# Designing a minibinder for a nuclear transport factor 2 family protein

How can a small helical protein grip a surface that is partly greasy and partly charged? This site, on a nuclear transport factor 2 family protein from Actinomycetes, combines a loop with a helix in which hydrophobic and very small residues lie between glutamates. A binder must cover the nonpolar surface without stranding polar groups away from water.

Target sequence: MSTSTVPAIQRWHDLVQSPDTEALRDLLDDDVVFRSPAMYAPKHGKDQAETFLWAALQVLAPTLRYHQEWLDGDSAVLLFTADVNGLEVSGVDIVRWNSADRFTEFTVMIRPLKGLESVVGAIGAQLEAVQ

Starting design, 83 residues: SLTPAQEKEAKAHIKELKKYAREAYKEDKKINPNLNAEEFKKVLRKNSGFPFHLMQLTDVADLTIPQMSEVFSEIVQEVIKEN

Structure prediction before any mutation:
């Protein structure tokens, strides 16, 4: 189980362990910017960020493990691994939070290419299924 | 509006989507001769290539999620109607 001294990051780790839509919404600032590894355009605002992050949690959380955390003021890089459709991926979450301990930025980058493709497909399936 | 390059990319993804859907329909019909639209959608959501190209099309064409779902449904109906 991953832990952090940063309240926003600890709440994110708690979400990975026990996904909850209300907890996710509460963790995001109204003006958060989410940057998906799958799409060019950033997603602005809590509603869009929640939509994509929730789908990502459904795909990644079952096998998601955090290995290392680099902190710099109100921002961090979190190194993770996961297994999606039998393909191991590794990546980083680049996050920033405000004084209310809510995320204002959340950027995800993933390697290798085949793993990223699998993640993109799985997220697409999740997004489509809730329509 | 889309640039010519974005239009070309979008068309390429649509071609791939139809290819994956036709192949999946042919294979799954052998197992379930009464395959309907809702069951076929479930098959395509688990397909190895279809969801990836759906996301790529969504990105390049700047579709909303409801618009993405609409494109998905249109492809499903087209493939079912062909058979």

All structures and changes in binding described here came from calculation rather than experiment. Each mutant was made from the current lead and compared with it.

## Across the binding face

The first mutant combined R to I at position 45, F to D at 52, D to L at 59 and F to Y at 72. The predicted effect was strongly negative. In the starting design, binder R45 formed a salt bridge with target E128, and binder D59 hydrogen-bonded to the backbone of target Y40. Hydrocarbon side chains can do neither, but with no reliable model of the complex, no single substitution could be blamed.

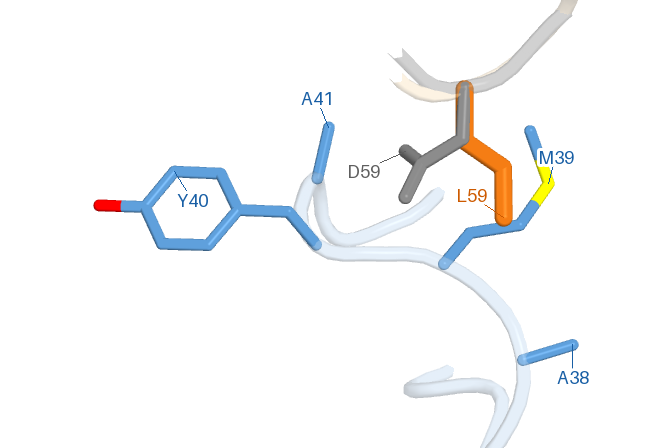
D to L at position 59, overlaid on the earlier pose near target M39 and Y40, with the old side chain gray, the new one orange and target residues blue. Dashes in these pictures mark polar contacts in a single prediction; the text goes by what most predictions agree on, which may be fewer bonds.

Next came R to E at position 45, I to L at 65, S to P at 69 and F to Y at 72. This mutant was heavily disfavored by the calculation, and its placement was uncertain. Glutamate may have repelled target E128, while proline removed serine's hydrogen bond to that residue and could have distorted binder helix 4.

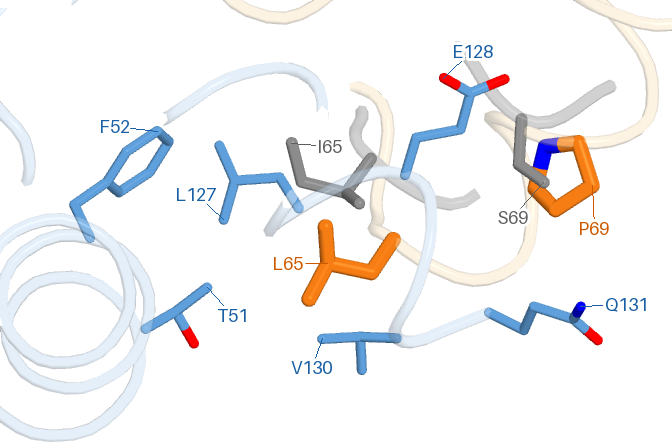
I to L at position 65 and S to P at 69, with target L127, E128 and Q131.

## The face of helix 3

With F to V at position 52 alone, predicted binding was reduced. The binder's phenylalanine had rested against target E117 and V120, whereas valine only grazed E117 and G121. Although binder T58 gained contact with target M39, the shorter side chain apparently left too much surface uncovered.

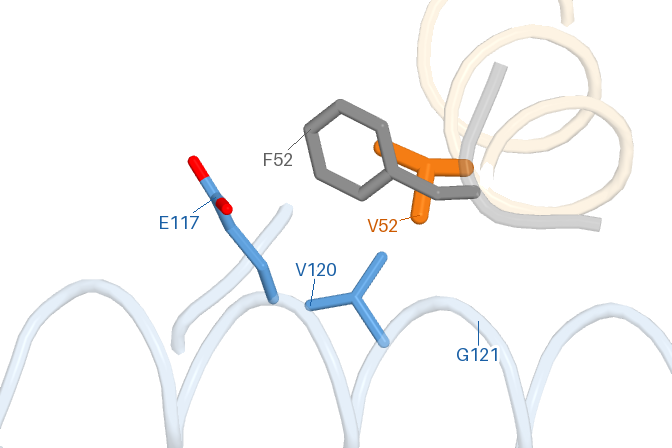
F to V at position 52, beside target E117, V120 and G121.

Changing M to F at position 55 gave what was expected to be a much weaker binder. Both side chains met target M39, V120, G124 and L127, so the contacts alone did not explain it. Perhaps flexible methionine fitted a space that a rigid ring could not.

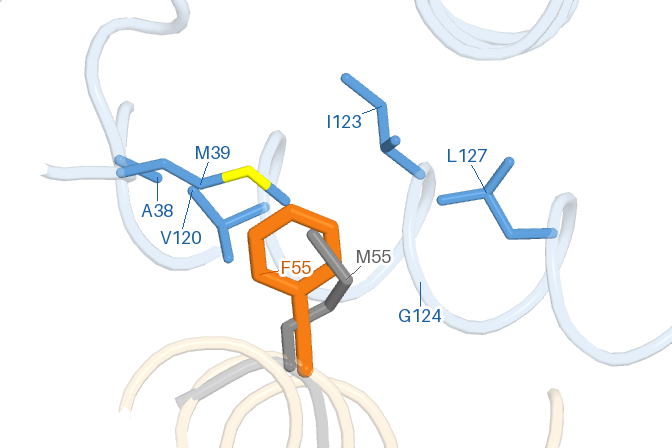
M to F at position 55, among target M39, V120, G124 and L127.

For F to A at position 50, the predicted effect was positive. Neither residue made steady contact with the target, but binder L54 now lay against target E128. Removing the ring may have let helix 3 settle differently. This mutant became the current lead.

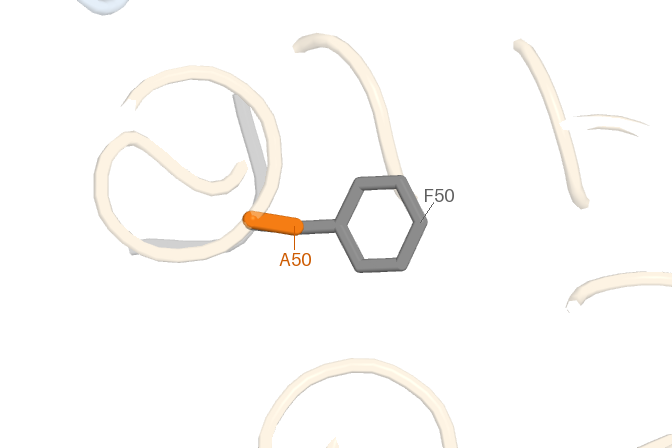
F to A at position 50, with no target residue close enough to draw.

Predicted binding was essentially unchanged by P to L at position 51. Leucine kept proline's contacts with target G121 and A125 and added G124, while binder K41 formed a salt bridge with target E128. However, binder L54 lost target E128 and binder M55 lost target M39. Gains and losses seemed to cancel, and proline stayed.

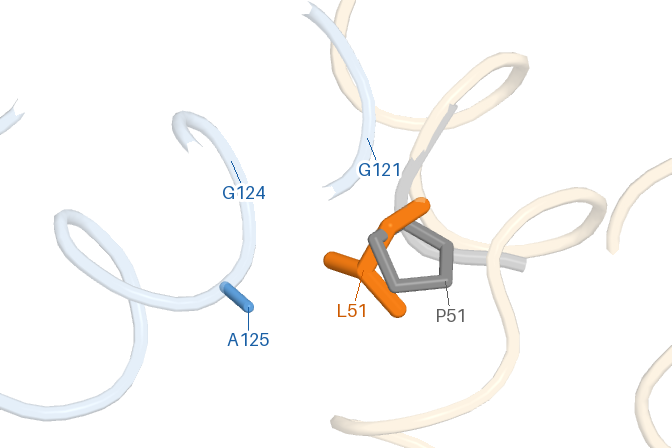
P to L at position 51, facing target G121, G124 and A125.

## The helix 2 edge and the M39 patch

The calculation disfavored R to A at position 45. Arginine had paired with target E128 and touched A129, but alanine merely brushed A125 and E128. Binder L54 also lost its contact with E128. Binder K41 took up a salt bridge to that glutamate, apparently an inadequate replacement.

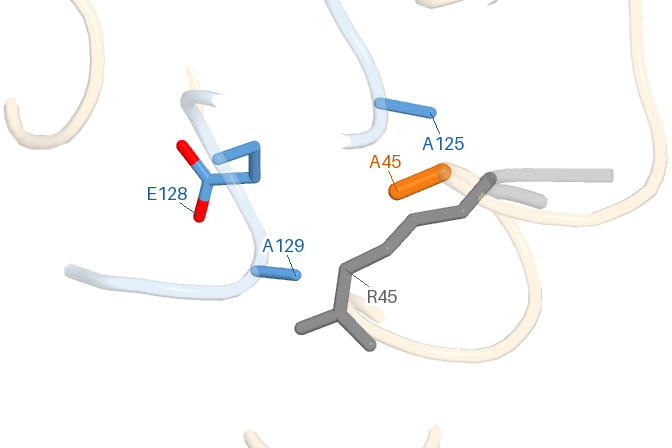
R to A at position 45, near target A125, E128 and A129.

Substituting T to M at position 58 improved predicted binding. Threonine had touched target M39, and methionine kept that contact while reaching the target's F52. A longer, nonpolar side chain plausibly filled this hydrophobic patch better. The current lead now carried both A50 and M58.

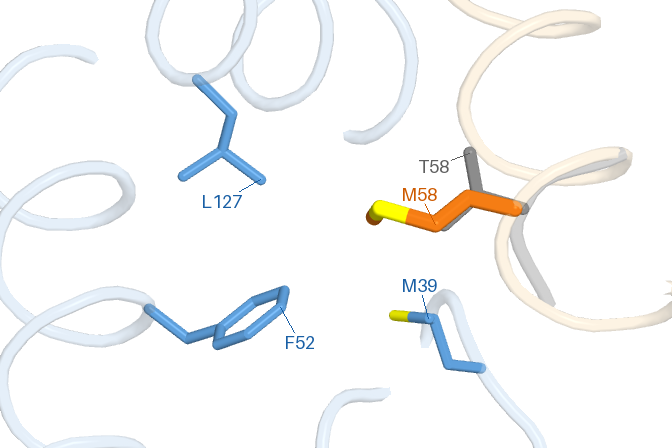
T to M at position 58, with target M39, F52 and L127.

## The surroundings of E128

Another mutant joined R to A at position 45, F to E at 52, Q to K at 56 and F to I at 72. Predicted binding fell sharply, and no convincing complex emerged. Besides losing the arginine, it brought a negative charge near target E117, replaced the glutamine that hydrogen-bonded to the backbone of target A38, and removed a ring lying against target E128. Any of these could have contributed.

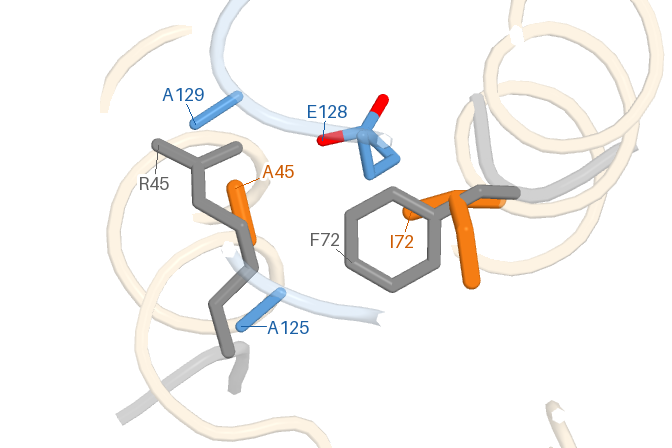
R to A at position 45 and F to I at 72, overlaid on the earlier pose near target A125, E128 and A129.

The combination of R to F at position 45, L to A at 54, M to V at 55 and P to D at 66 was also strongly disfavored by the calculation. Binder P66 had only skimmed target Q131, but R45 and L54 had met target E128, and M55 had nestled among target M39, V120, I123, G124 and L127. Lost charge and lost bulk were both plausible causes, though the binding geometry remained unresolved.

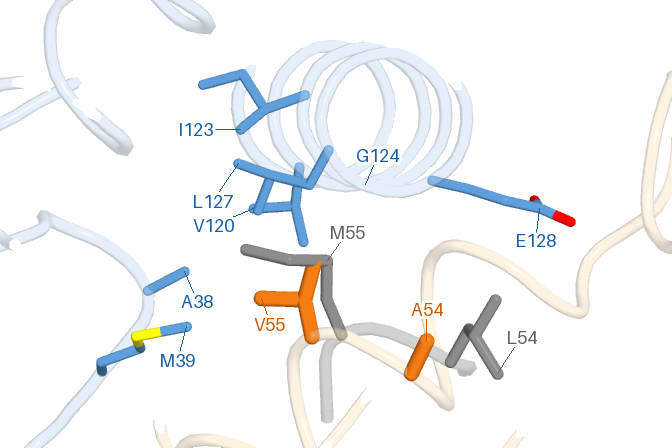
M to V at position 55 and L to A at 54, with target M39, V120, L127 and E128.

With L to E at position 54, I to Q at 65, P to E at 66 and M to L at 68, the predicted effect was again large and negative. Binder I65 and M68 had both covered target L127. Making position 65 polar and placing an acid near target E128 may have hurt, but there was no trustworthy pose in which to check.

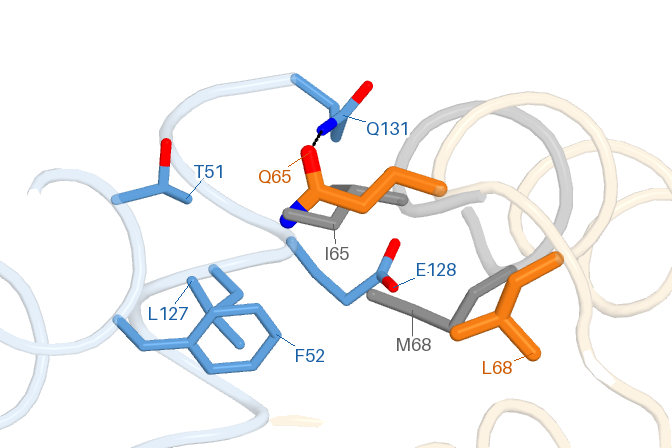
I to Q at position 65 and M to L at 68, near target F52, L127 and E128.

## The beginning of helix 3

G to P at position 49 left predicted binding about the same. Neither residue engaged the target steadily, although binder M68 lost contact with target L127. The current lead was kept.

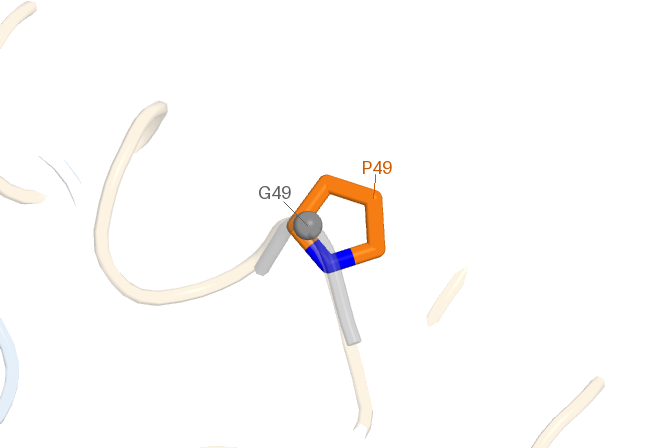
G to P at position 49, with no target residue within drawing range.

The mutant with P to S at position 51 was expected to be a weaker binder. Serine retained proline's contact with target G121 but lost A125. Since leucine had been tolerated, a small polar group was probably a poor cover for this nonpolar stretch.

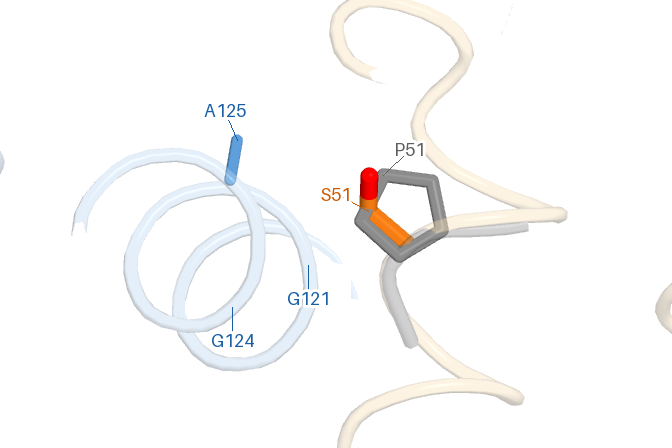
P to S at position 51, opposite target G121, G124 and A125.

Then I to K at position 31, G to P at 49, P to M at 51 and F to Q at 52 were made together, and the calculation favored them. Binder K31 and P49 made no steady target contact, and M51 touched only target G121. Binder Q52 preserved the ring's contacts with target E117 and V120 and added a hydrogen bond to the E117 backbone. Elsewhere, binder R45 lost target A125, and S69 sat less closely against target E128. The new hydrogen bond was an attractive explanation, but it was never tested alone. All four substitutions entered the current lead.

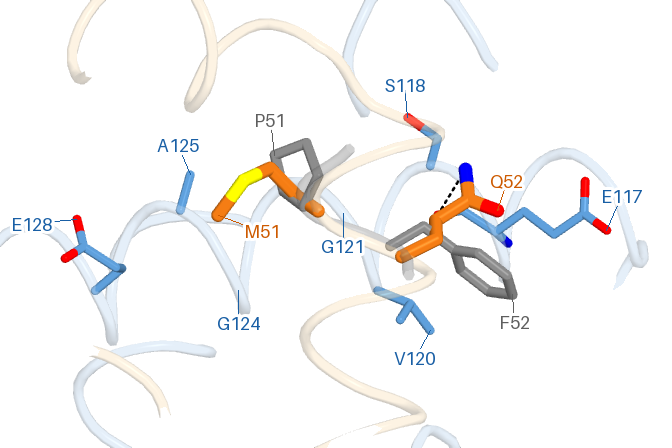
F to Q at position 52 and P to M at 51, along target E117, V120 and G121.

## From the target loop to E128

Combining Q to R at position 52, M to Q at 58, D to I at 59 and I to L at 65 greatly reduced predicted binding. The mutant could not be placed with confidence. Isoleucine could not reproduce the hydrogen bonds from binder D59 to the backbone of target Y40 and A41, and glutamine put a polar group at the M39 patch. Their separate costs were unknown.

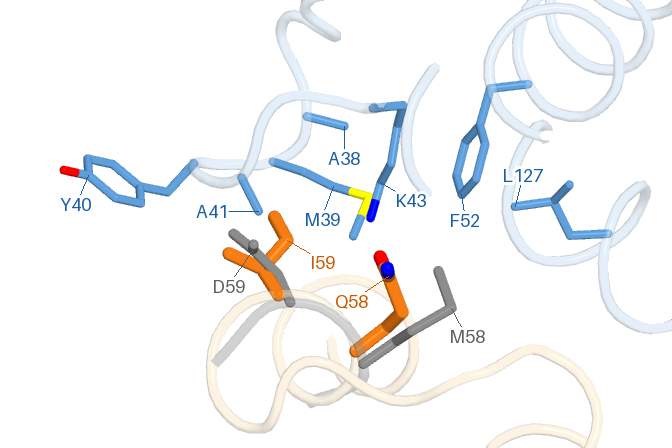
D to I at position 59 and M to Q at 58, overlaid on the earlier pose near target M39, Y40, A41 and F52.

M to V at position 58 had a negative predicted effect. Valine still touched target M39, but both it and binder I65 were now out of contact with the target's F52. Valine is nonpolar yet short like threonine, which suggested that reach mattered here.

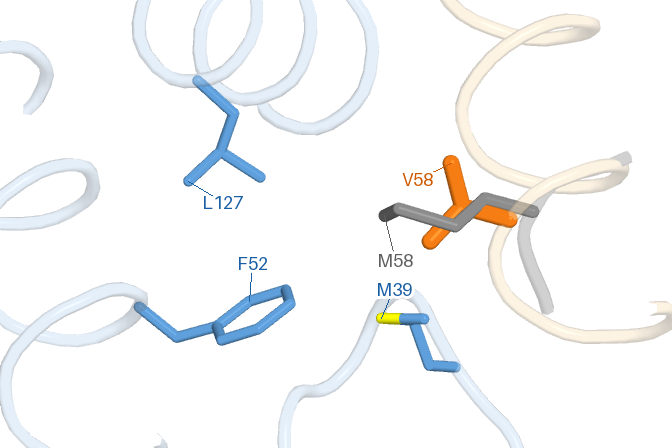
M to V at position 58, beside target M39, F52 and L127.

With R to Y at position 45, predicted binding was reduced. Tyrosine lay across target A125, E128 and A129 and hydrogen-bonded to E128, while binder M51 and L54 gained contacts. The salt bridge was gone, however, and neutral contacts apparently could not replace it.

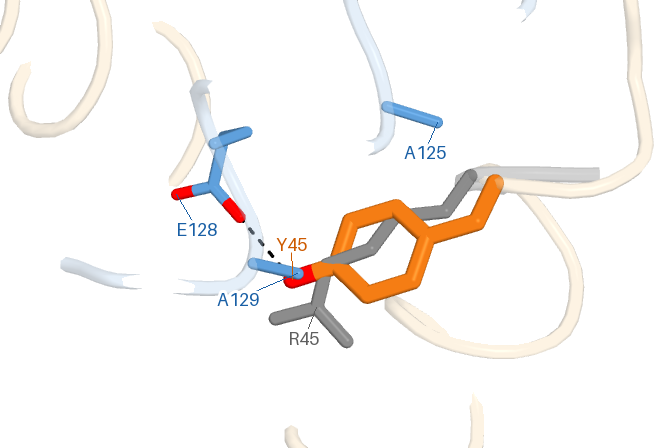
R to Y at position 45, with target A125, E128 and A129.

## What this target asks of a binder

The best design carried K31, P49, A50, M51, Q52 and M58. It had a confidently modelled interface and was expected to be a much stronger binder than the starting design.

Final sequence: SLTPAQEKEAKAHIKELKKYAREAYKEDKKKNPNLNAEEFKKVLRKNSPAMQHLMQLMDVADLTIPQMSEVFSEIVQEVIKEN

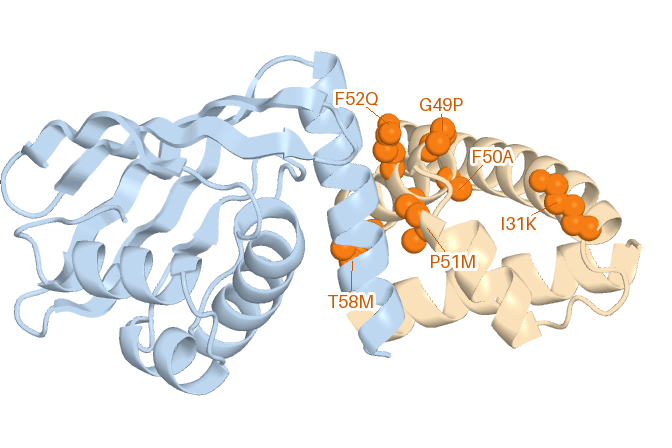
The final complex, with the target pale blue, the binder pale orange and side chains that differ from the start as orange spheres.

The predictions favored a flexible hydrophobic center: binder M55 against target M39, V120, G124 and L127, and M58 reaching target M39 and F52. Binder I65 and M68 covered target L127, though neither was tested alone.

At the edges, they favored arginine at binder position 45, paired with target E128, which binder S69 and F72 also contacted. Binder Q56 and D59 hydrogen-bonded to the target loop's backbone in the model, although their individual worth was not established. Position 51 accepted nonpolar residues, and position 52 seemed to need enough length to reach target V120, as phenylalanine and glutamine did. Away from the contacts, alanine was preferred to phenylalanine at 50.

The calculations argued against a neutral residue at binder position 45, serine at 51, phenylalanine at 55, and short branched side chains at 52 or 58. They also disfavored every mutant that replaced several of the central or polar anchoring residues at once.